The target is a putative gamma-glutamylcyclotransferase from Chloroflexota, possibly a single domain of it: MMEKLFAYGTLCDPATQERLLGRTLGAGCPDTLRGYRLSRLRGIHTDYTIVQPQAGSTVSGTRYEVTDEELALLDAYEGEAYQRVSVTLISKTRAWLYCENPRSRFSHHIEPLESN

The starting binder is an antibody Fv: VH: QVQLVQSGAEVKKPGASVKVSCKASGYTSTNNLISWVRQAPGQGIEWMGWIILNSGISNYAQKVQGRVTMTTDRSTSTAYMDLRSLRSDDTAVYYCARFSIERPSPDNFYYIIDVWGQGTTVTVSS VL: DVVMTQSPLSLPVTLGQPASISCRSSQSLVDGNGNNFLNWFQQRPGQSPRRLIYKASNRDSGVPDRFSGSGSGTDFTLKISRVEAEDVGFYYCMQGMFIRLTFGGGTKVEIK

In silico complex, binder last:
């Protein structure tokens, strides 16, 4: 069964997709998420993008088609730092989103992306 | 400590089915994947698929797609591998193993198999 | 899928002498941080495989220090510094970088 996934970070990288899922997801469809802001989750070697609820903000990303199997692998991959929720994108498409898990031990490692 | 205990040996005729069980203990909920592999006599290890113990979501190798069904019984922490339409080249030792994604940080992940069941010999002969 | 090629296929050794097993992958197993996702397994006669080495060079718990792993990228080596009788069996490499796990064809170590 095919599901829809809105991605905005490393999951948009075809190399990451190949390692995690055994395939690339293709070009996908550009889309926009309302009510969330793009933030930074600090890692050991690099920071990752993560989204947090924020009224008035938007996040640009890509919508992909994924299977239930692939979602289960992504749940394991994203781990404690993220949670998976259902959202409606600006396109009116319902999709899965990996966003901040506020109960995560990593929640204090998240900061908004800087504005210039 | 993670342990995987498999069901006993099976002798089957071509065209029959076999169902191998794998009971897990000591698992944490975040890394509950069971991989199934097999090893034909004198041959290397062949991956057959994996199943997530808690959800029952599975993925199968293309060579066995359509003939294999992997299931779980969450109440007993047991995974099952059911192989149908058996052929003589399905004669092998079948192993379940802990398959997990290790992600110690956001930028570092890899796949491991670190605990193996004892193996279940399936012999398919006329 | 990533092809894993082992050599030799058969390795007769004298007790107390070193042994060396090569494993090559069709794709790089090193990530952007320098980690090599190559595993080594030992399978003694009549037993299930057990992990010896993970991430190319790290010994698993309870593995004697006569076993060592090395290599990077596409070329990897398992060494046994002094072969003992209990080291008889098959040895397999496995890549752990990609979800579709693949194994080398195996190397039979036997005492001559």
């Amino acid at each position: 069964m095919m599901e829809k996934l809105f991605a905005y970070g490393t999951l948009c990288d075809p190399a990451t997709q190949e390692r995690l899922l055994g395939r690339t997801l293709g070009a996908g469809c550009p889309d926009t998420l309302r009510g969330y802001r793009l933030s930074r989750l600090r890692g050991i070697h690099t920071d990752y993008t993560i989204v947090q609820p924020q009224a008035g903000s938007t996040v640009s990303g890509t919508r992909y088609e994924v299977t239930d199997e692939e979602l289960a692998l992504l749940d394991a991959y994203e781990g404690e730092a993220y949670q998976r929720v259902s959202v409606t994108l600006i396109s009116k498409t319902r999709a899965w989103l990996y966003c901040e898990n506020p109960r995560s031990r990593f929640s204090h490692h998240i900061e908004p992306l800087e504005s210039n | 400590q993670v342990q995987l205990v498999q069901s006993g040996a099976e002798v089957k005729k071509p065209g029959a089915s076999v169902k191998v069980s794998c009971k897990a203990s000591g698992y944490t909920s975040t890394n509950n994947l069971i991989s199934w592999v097999r090893q034909a006599p004198g041959q290397g290890i062949e991956w057959m698929g994996w199943i997530i113990l808690n959800s029952g979501i599975s993925n199968y190798a293309q060579k066995v797609q359509g003939r294999v069904t992997m299931t779980t019984d969450r109440s007993t922490s047991t995974a099952y591998m059911d192989l149908r339409s058996l052929r003589s080249d399905d004669t092998a030792v079948y192993y379940c193993a802990r398959f997990s994604i290790e992600r110690p940080s956001p930028d570092n992940f890899y796949y491991i198999i670190d605990v193996w069941g004892q193996g279940t010999t399936v012999t398919v002969s006329s | 899928d990533v092809v894993m090629t082992q050599s030799p296929l058969s390795l007769p050794v004298t007790l107390g002498q070193p042994a060396s097993i090569s494993c090559r992958s069709s794709q790089s197993l090193v990530d952007g941080n320098g980690n090599n996702f190559l595993n080594w397994f030992q399978q003694r006669p009549g037993q299930s495989p057990r992990r010896l080495i993970y991430k190319a060079s790290n010994r698993d718990s309870g593995v004697p220090d006569r076993f060592s792993g090395s290599g990077s990228g596409t070329d990897f080596t398992l060494k046994i510094s002094r072969v003992e009788a209990e080291d008889v069996g098959f040895y397999y490499c496995m890549q752990g970088m990609f979800i579709r796990l693949t194994f080398g064809g195996g190397t039979k170590v036997e005492i001559k």

The site includes helical target residues Glu18 to Leu21 and Glu69 to Glu78, together with the loop and strand around Tyr48. Antibody residues are marked VH or VL and numbered sequentially along each chain; unmarked residues are the target's. Nothing here was measured: all structures and effects on binding are predictions. Each variant is compared with the parent, the best design so far.

## Variant 1: VH 50 and VL 97

The first variant is VH Trp50Ile + VL Met97Phe. The tryptophan packs against Leu73, while the methionine lies against Arg19 and hydrogen-bonds to it through its backbone. The result is a better predicted binder and becomes the parent. VH Ile50 only grazes Leu73, and VL Phe97 keeps both interactions with Arg19. A flat ring may suit the arginine, but neither substitution is tested alone.

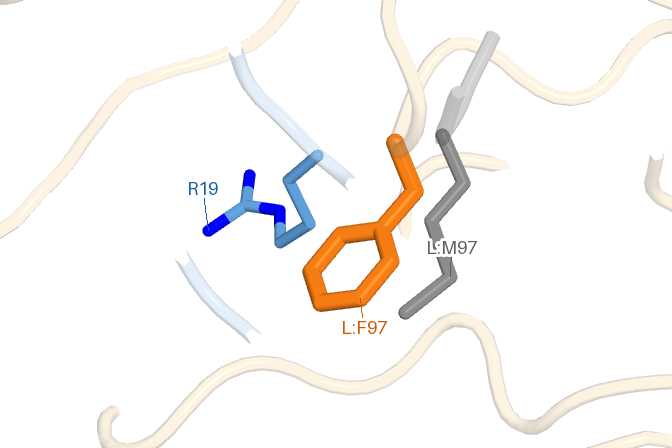
VL Met97Phe beside Arg19, with the old side chain gray, the new one orange and target residues blue. Only one of the repeated predictions is pictured each time, with dashes for its possible hydrogen bonds; only those that persist from model to model count as bonds in the text.

## Variant 2: VH 109

VH Phe109Ile replaces a CDR-H3 ring that touches Arg19, Leu20 and Tyr77. The modelled interaction gets weaker. Isoleucine keeps the backbone hydrogen bond to Arg19 but packs only against Tyr77, and neighboring contacts with Arg19 disappear. Hydrophobicity alone seems insufficient to span these residues.

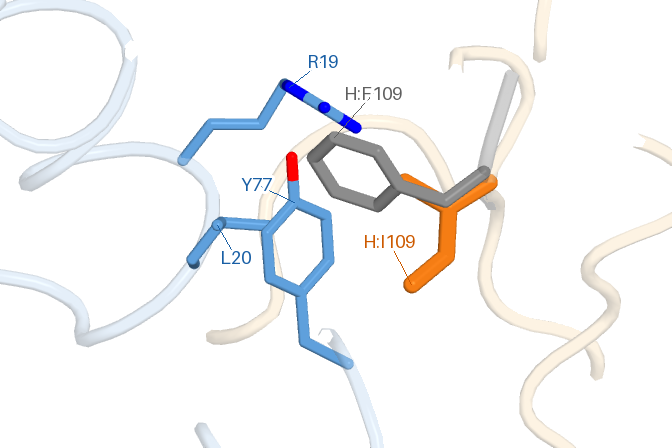
VH Phe109Ile with Arg19, Leu20 and Tyr77.

## Variant 3: VH 58 and VL 99

In VH Ser58Arg + VL Ile99Val, the serine being replaced skims Glu69, and the isoleucine packs against Arg19, Leu20 and Leu21. The calculation disfavors the pair. VH Arg58 forms no salt bridge with Glu69. VL Val99 retains a backbone hydrogen bond to Arg19 but stops packing against it. The shorter side chain may cover less surface, though either substitution could be responsible.

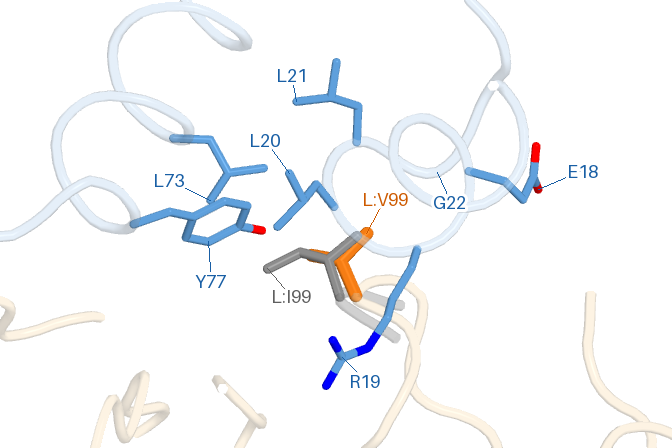
VL Ile99Val with Arg19, Leu20, Leu21 and nearby target residues.

## Variant 4: VH 111

VH Tyr111Phe removes the hydroxyl from a residue that hydrogen-bonds to the Arg19 backbone. The modelled interaction gets stronger, and this becomes the parent. The ring now packs against Arg19 and Leu20, and VH Phe109 reaches Thr16, although VH Arg103 and VL Ile99 give up some contacts. Nonpolar packing is probably worth more here than a hydrogen bond that must compete with water.

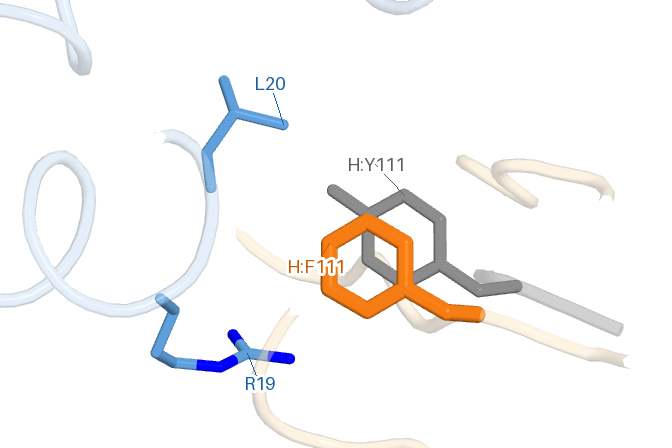
VH Tyr111Phe with Arg19 and Leu20.

## Variant 5: VH 33 and VL 98

VH Leu33Glu + VL Phe98Leu alters a leucine at the fringe of Ala76 and a ring lying against Glu18 and Arg19. This is a much poorer predicted binder. VL Leu98 no longer reaches Glu18, and VH Ile101 loses Ala76. Both the missing ring and the new charge near a nonpolar patch are plausible causes.

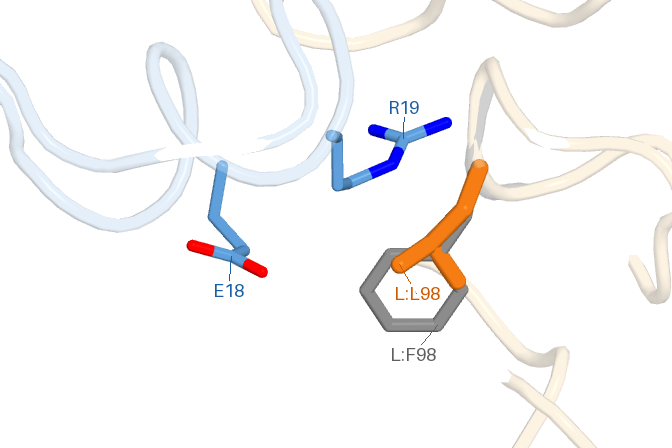
VL Phe98Leu with Glu18 and Arg19.

## Variant 6: VL 31

VL Asp31Phe changes a CDR-L1 residue with no lasting target contact. Predicted binding is essentially unchanged, and the parent stays. The ring merely brushes Arg19, apparently too peripheral to add useful packing.

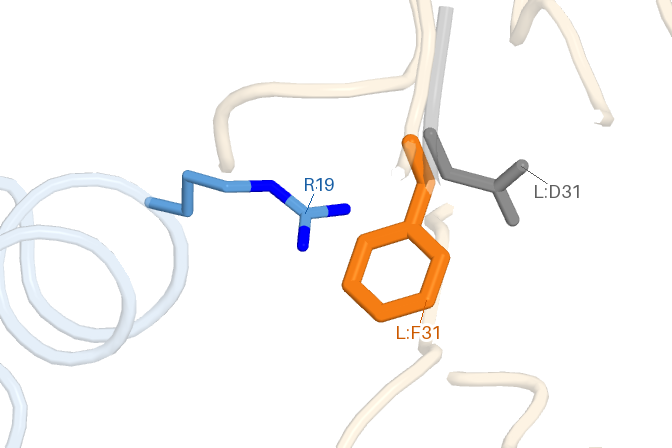
VL Asp31Phe near Arg19.

## Variant 7: VH 103 and VL 97

Next comes VH Arg103Leu + VL Phe97Asp. The arginine forms a salt bridge with Glu78 and both packs against and hydrogen-bonds to Tyr48 and Tyr77; the phenylalanine rests on Arg19. The calculation strongly disfavors the variant. No reliable pose emerges, so its contacts are unknown. Leucine cannot make the salt bridge and aspartate offers little packing surface, but their effects cannot be separated.

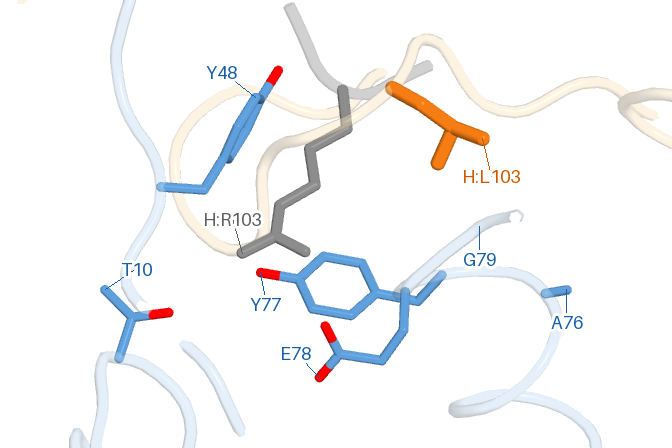
VH Arg103Leu, overlaid on the parent's pose, with Tyr48, Tyr77 and Glu78.

## Variant 8: VH 101

VH Ile101Leu swaps a residue packed against Ala76 and Tyr77 for its isomer. The variant is a poorer predicted binder. Leucine loses both contacts and only grazes Leu20, while VH Phe111 slips off Arg19. With size unchanged, side-chain shape is the likely explanation.

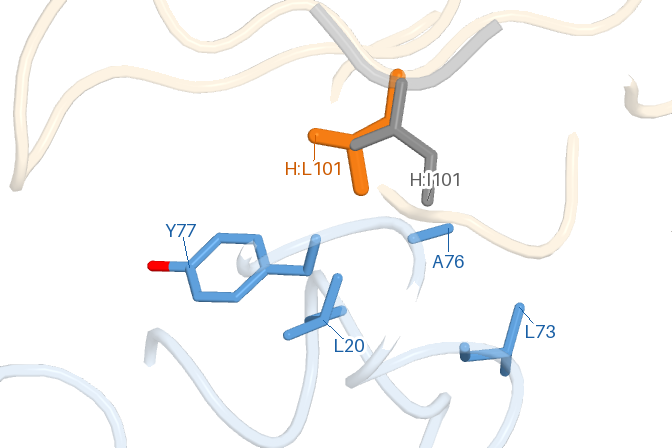
VH Ile101Leu with Leu20, Leu73, Ala76 and Tyr77.

## Variant 9: VH 101 and VL 98

VH Ile101Val + VL Phe98Gly shortens the isoleucine on Ala76 and Tyr77 and removes the ring on Glu18 and Arg19. The modelled interaction gets far weaker. Valine makes no stable contact, glycine scarcely meets Arg19, and VH Phe111 again loses Arg19. Valine branches as isoleucine does, so length may matter too, although the missing ring could account for much of the loss.

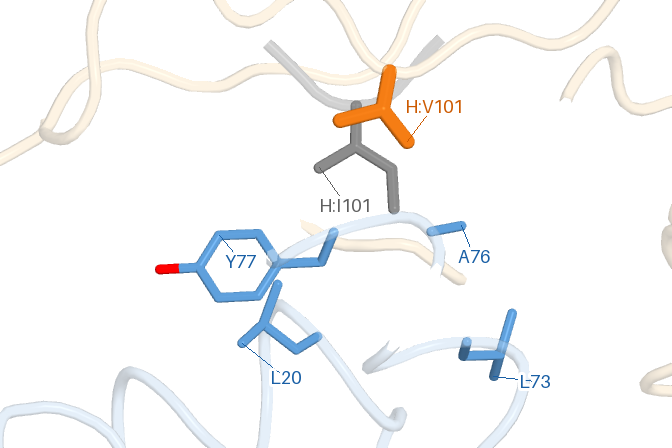
VH Ile101Val with Leu20, Leu73, Ala76 and Tyr77.

## Variant 10: VH 106 and VL 98

In VH Pro106Glu + VL Phe98Tyr, the outgoing proline lies against Thr46, Asp47 and Tyr48, and the phenylalanine against Glu18 and Arg19. The calculation favors this variant, making it the parent. VH Glu106 packs against Thr10, Tyr48 and Thr49. It hydrogen-bonds to Thr10 through its own backbone, and to the side chain and backbone of Thr49. VL Tyr98 preserves the ring's contacts. The new polar network is the likelier source of the gain, though it is not isolated.

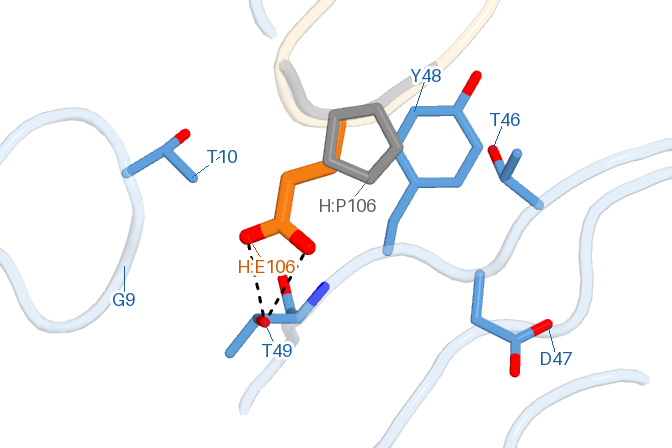
VH Pro106Glu with Thr10 and Thr46 through Thr49.

## Variant 11: VH 50 and VH 108

VH Ile50Trp + VH Asn108Ser restores tryptophan where isoleucine grazes Leu73, and replaces an asparagine with no steady contact. The calculation finds little difference, so neither is kept. Tryptophan packs against Leu73 again, and serine stays clear of the target. VH 50 appears tolerant, which indirectly points to VL Phe97 for the gain in variant 1.

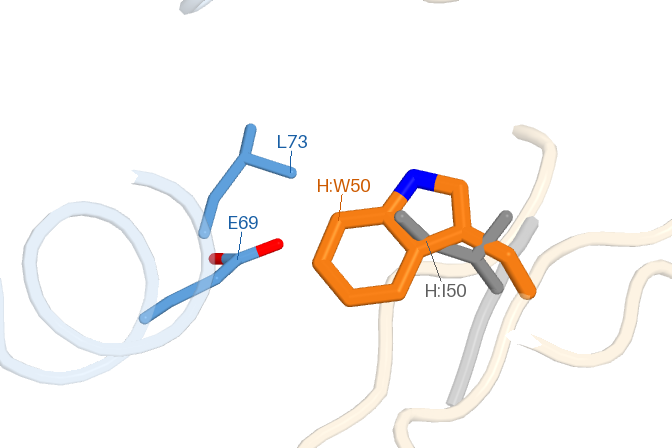
VH Ile50Trp with Glu69 and Leu73.

## Variant 12: VL 100

VL Arg100Ser removes a CDR-L3 charge that has no persistent partner on the target. The modelled interaction holds level, and the parent is retained. Serine is equally unengaged, suggesting that this side chain contributes little.

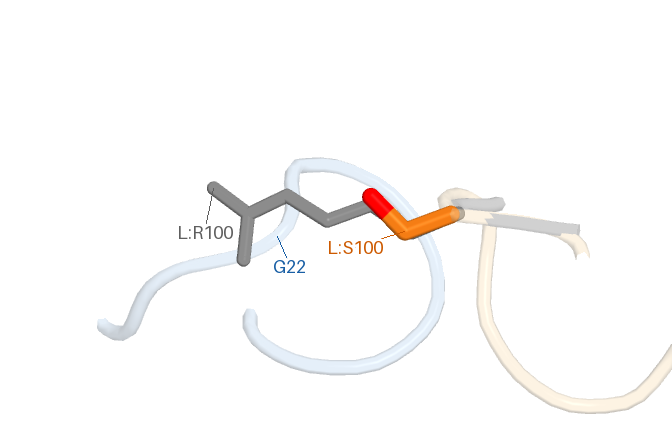
VL Arg100Ser near Gly22.

## Variant 13: VH 52 and VL 58

VH Ile52Asn + VL Asn58Glu changes a residue packed against Ala72 and another without a stable contact. The variant is neither favored nor disfavored, and is set aside. VH Asn52 barely reaches Ala72, and VL Glu58 finds no partner. New packing by VH Leu33, VH Ile57 and VH Asn59 on Ala76, Asp68 and Leu73, respectively, may compensate.

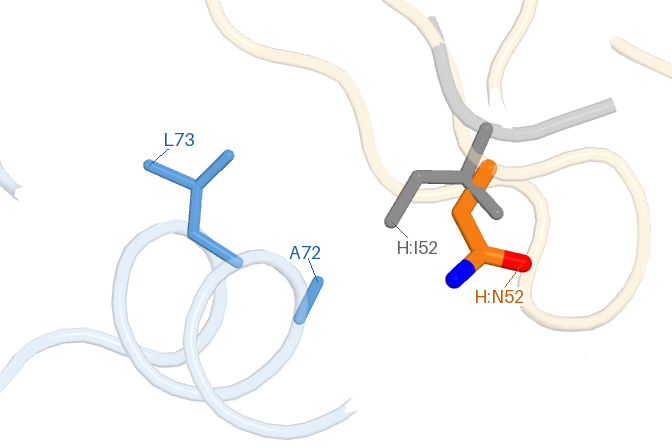
VH Ile52Asn with Ala72 and Leu73.

## Variant 14: VH 52

VH Ile52Asn now replaces the residue on Ala72 with no accompanying change. Predicted binding is again about the same, leaving the parent in place. Asparagine makes no lasting contact, but VH Leu33 and VH Asn59 gain packing as before, and VH Arg103 hydrogen-bonds to Thr10. This edge of the interface seems able to trade one contact for another.

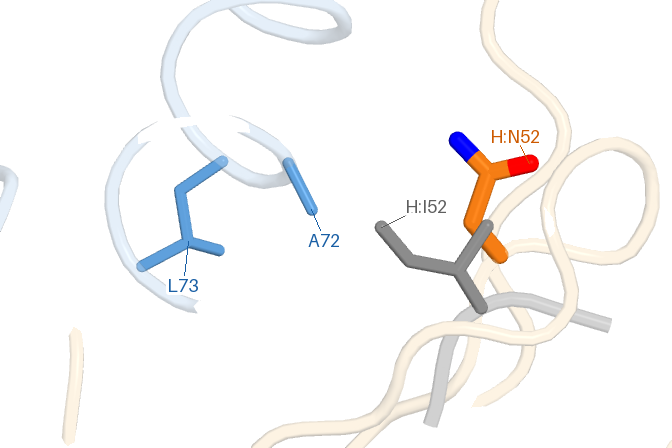
VH Ile52Asn, made alone, with Ala72 and Leu73.

## Variant 15: VH 106 and VH 109

VH Glu106Asp + VH Phe109Trp shortens the acid engaging Thr10, Tyr48 and Thr49, and enlarges the ring touching Thr16, Arg19, Leu20 and Tyr77. It is a far poorer predicted binder. Aspartate holds no steady contact, and tryptophan stops packing against Thr16 and Arg19. VH Arg103 also loses its hydrogen bonds to Tyr48 and Tyr77, despite some new packing elsewhere. The acid may be too short, the ring too bulky, or both.

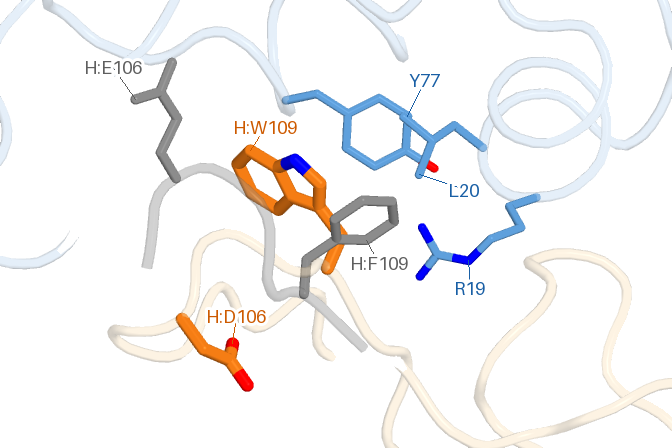
VH Glu106Asp + VH Phe109Trp, with the parent overlaid on the variant's pose, beside Arg19, Leu20 and Tyr77.

## The resulting design

The best design overall is variant 10: VH: QVQLVQSGAEVKKPGASVKVSCKASGYTSTNNLISWVRQAPGQGIEWMGIIILNSGISNYAQKVQGRVTMTTDRSTSTAYMDLRSLRSDDTAVYYCARFSIERPSEDNFYFIIDVWGQGTTVTVSS VL: DVVMTQSPLSLPVTLGQPASISCRSSQSLVDGNGNNFLNWFQQRPGQSPRRLIYKASNRDSGVPDRFSGSGSGTDFTLKISRVEAEDVGFYYCMQGFYIRLTFGGGTKVEIK

It carries VH Trp50Ile + Pro106Glu + Tyr111Phe and VL Met97Phe + Phe98Tyr. It is a much better predicted binder than the start, with a confidently modelled interface.

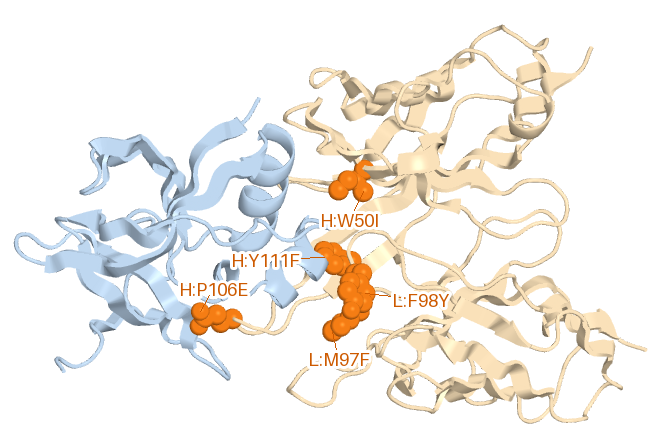
The final complex, with the target pale blue, the binder pale orange and side chains that differ from the start as orange spheres.

## What the target wants

The predictions favor an interface carried by CDR-H3 and CDR-L3. Around Glu18, Arg19 and Leu20 they favor aromatic rings: phenylalanine at VH 109, VH 111 and VL 97, and tyrosine or phenylalanine at VL 98. Isoleucine suits VH 101, against Ala76 and Tyr77, and VL 99, against Leu20 and Leu73. On the polar side, they favor long, charged side chains: arginine at VH 103 to pair with Glu78, and glutamate at VH 106 to reach Thr49. Several of these preferences rest on paired substitutions and remain tentative.

VH 50, 52 and 108 and VL 31, 58 and 100 tolerate the changes tried. The calculations argue against trading the central rings for aliphatic or acidic residues, adding charge at VH 33, or assuming that a similar residue will do. Even isoleucine to leucine at VH 101 weakens the modelled interaction.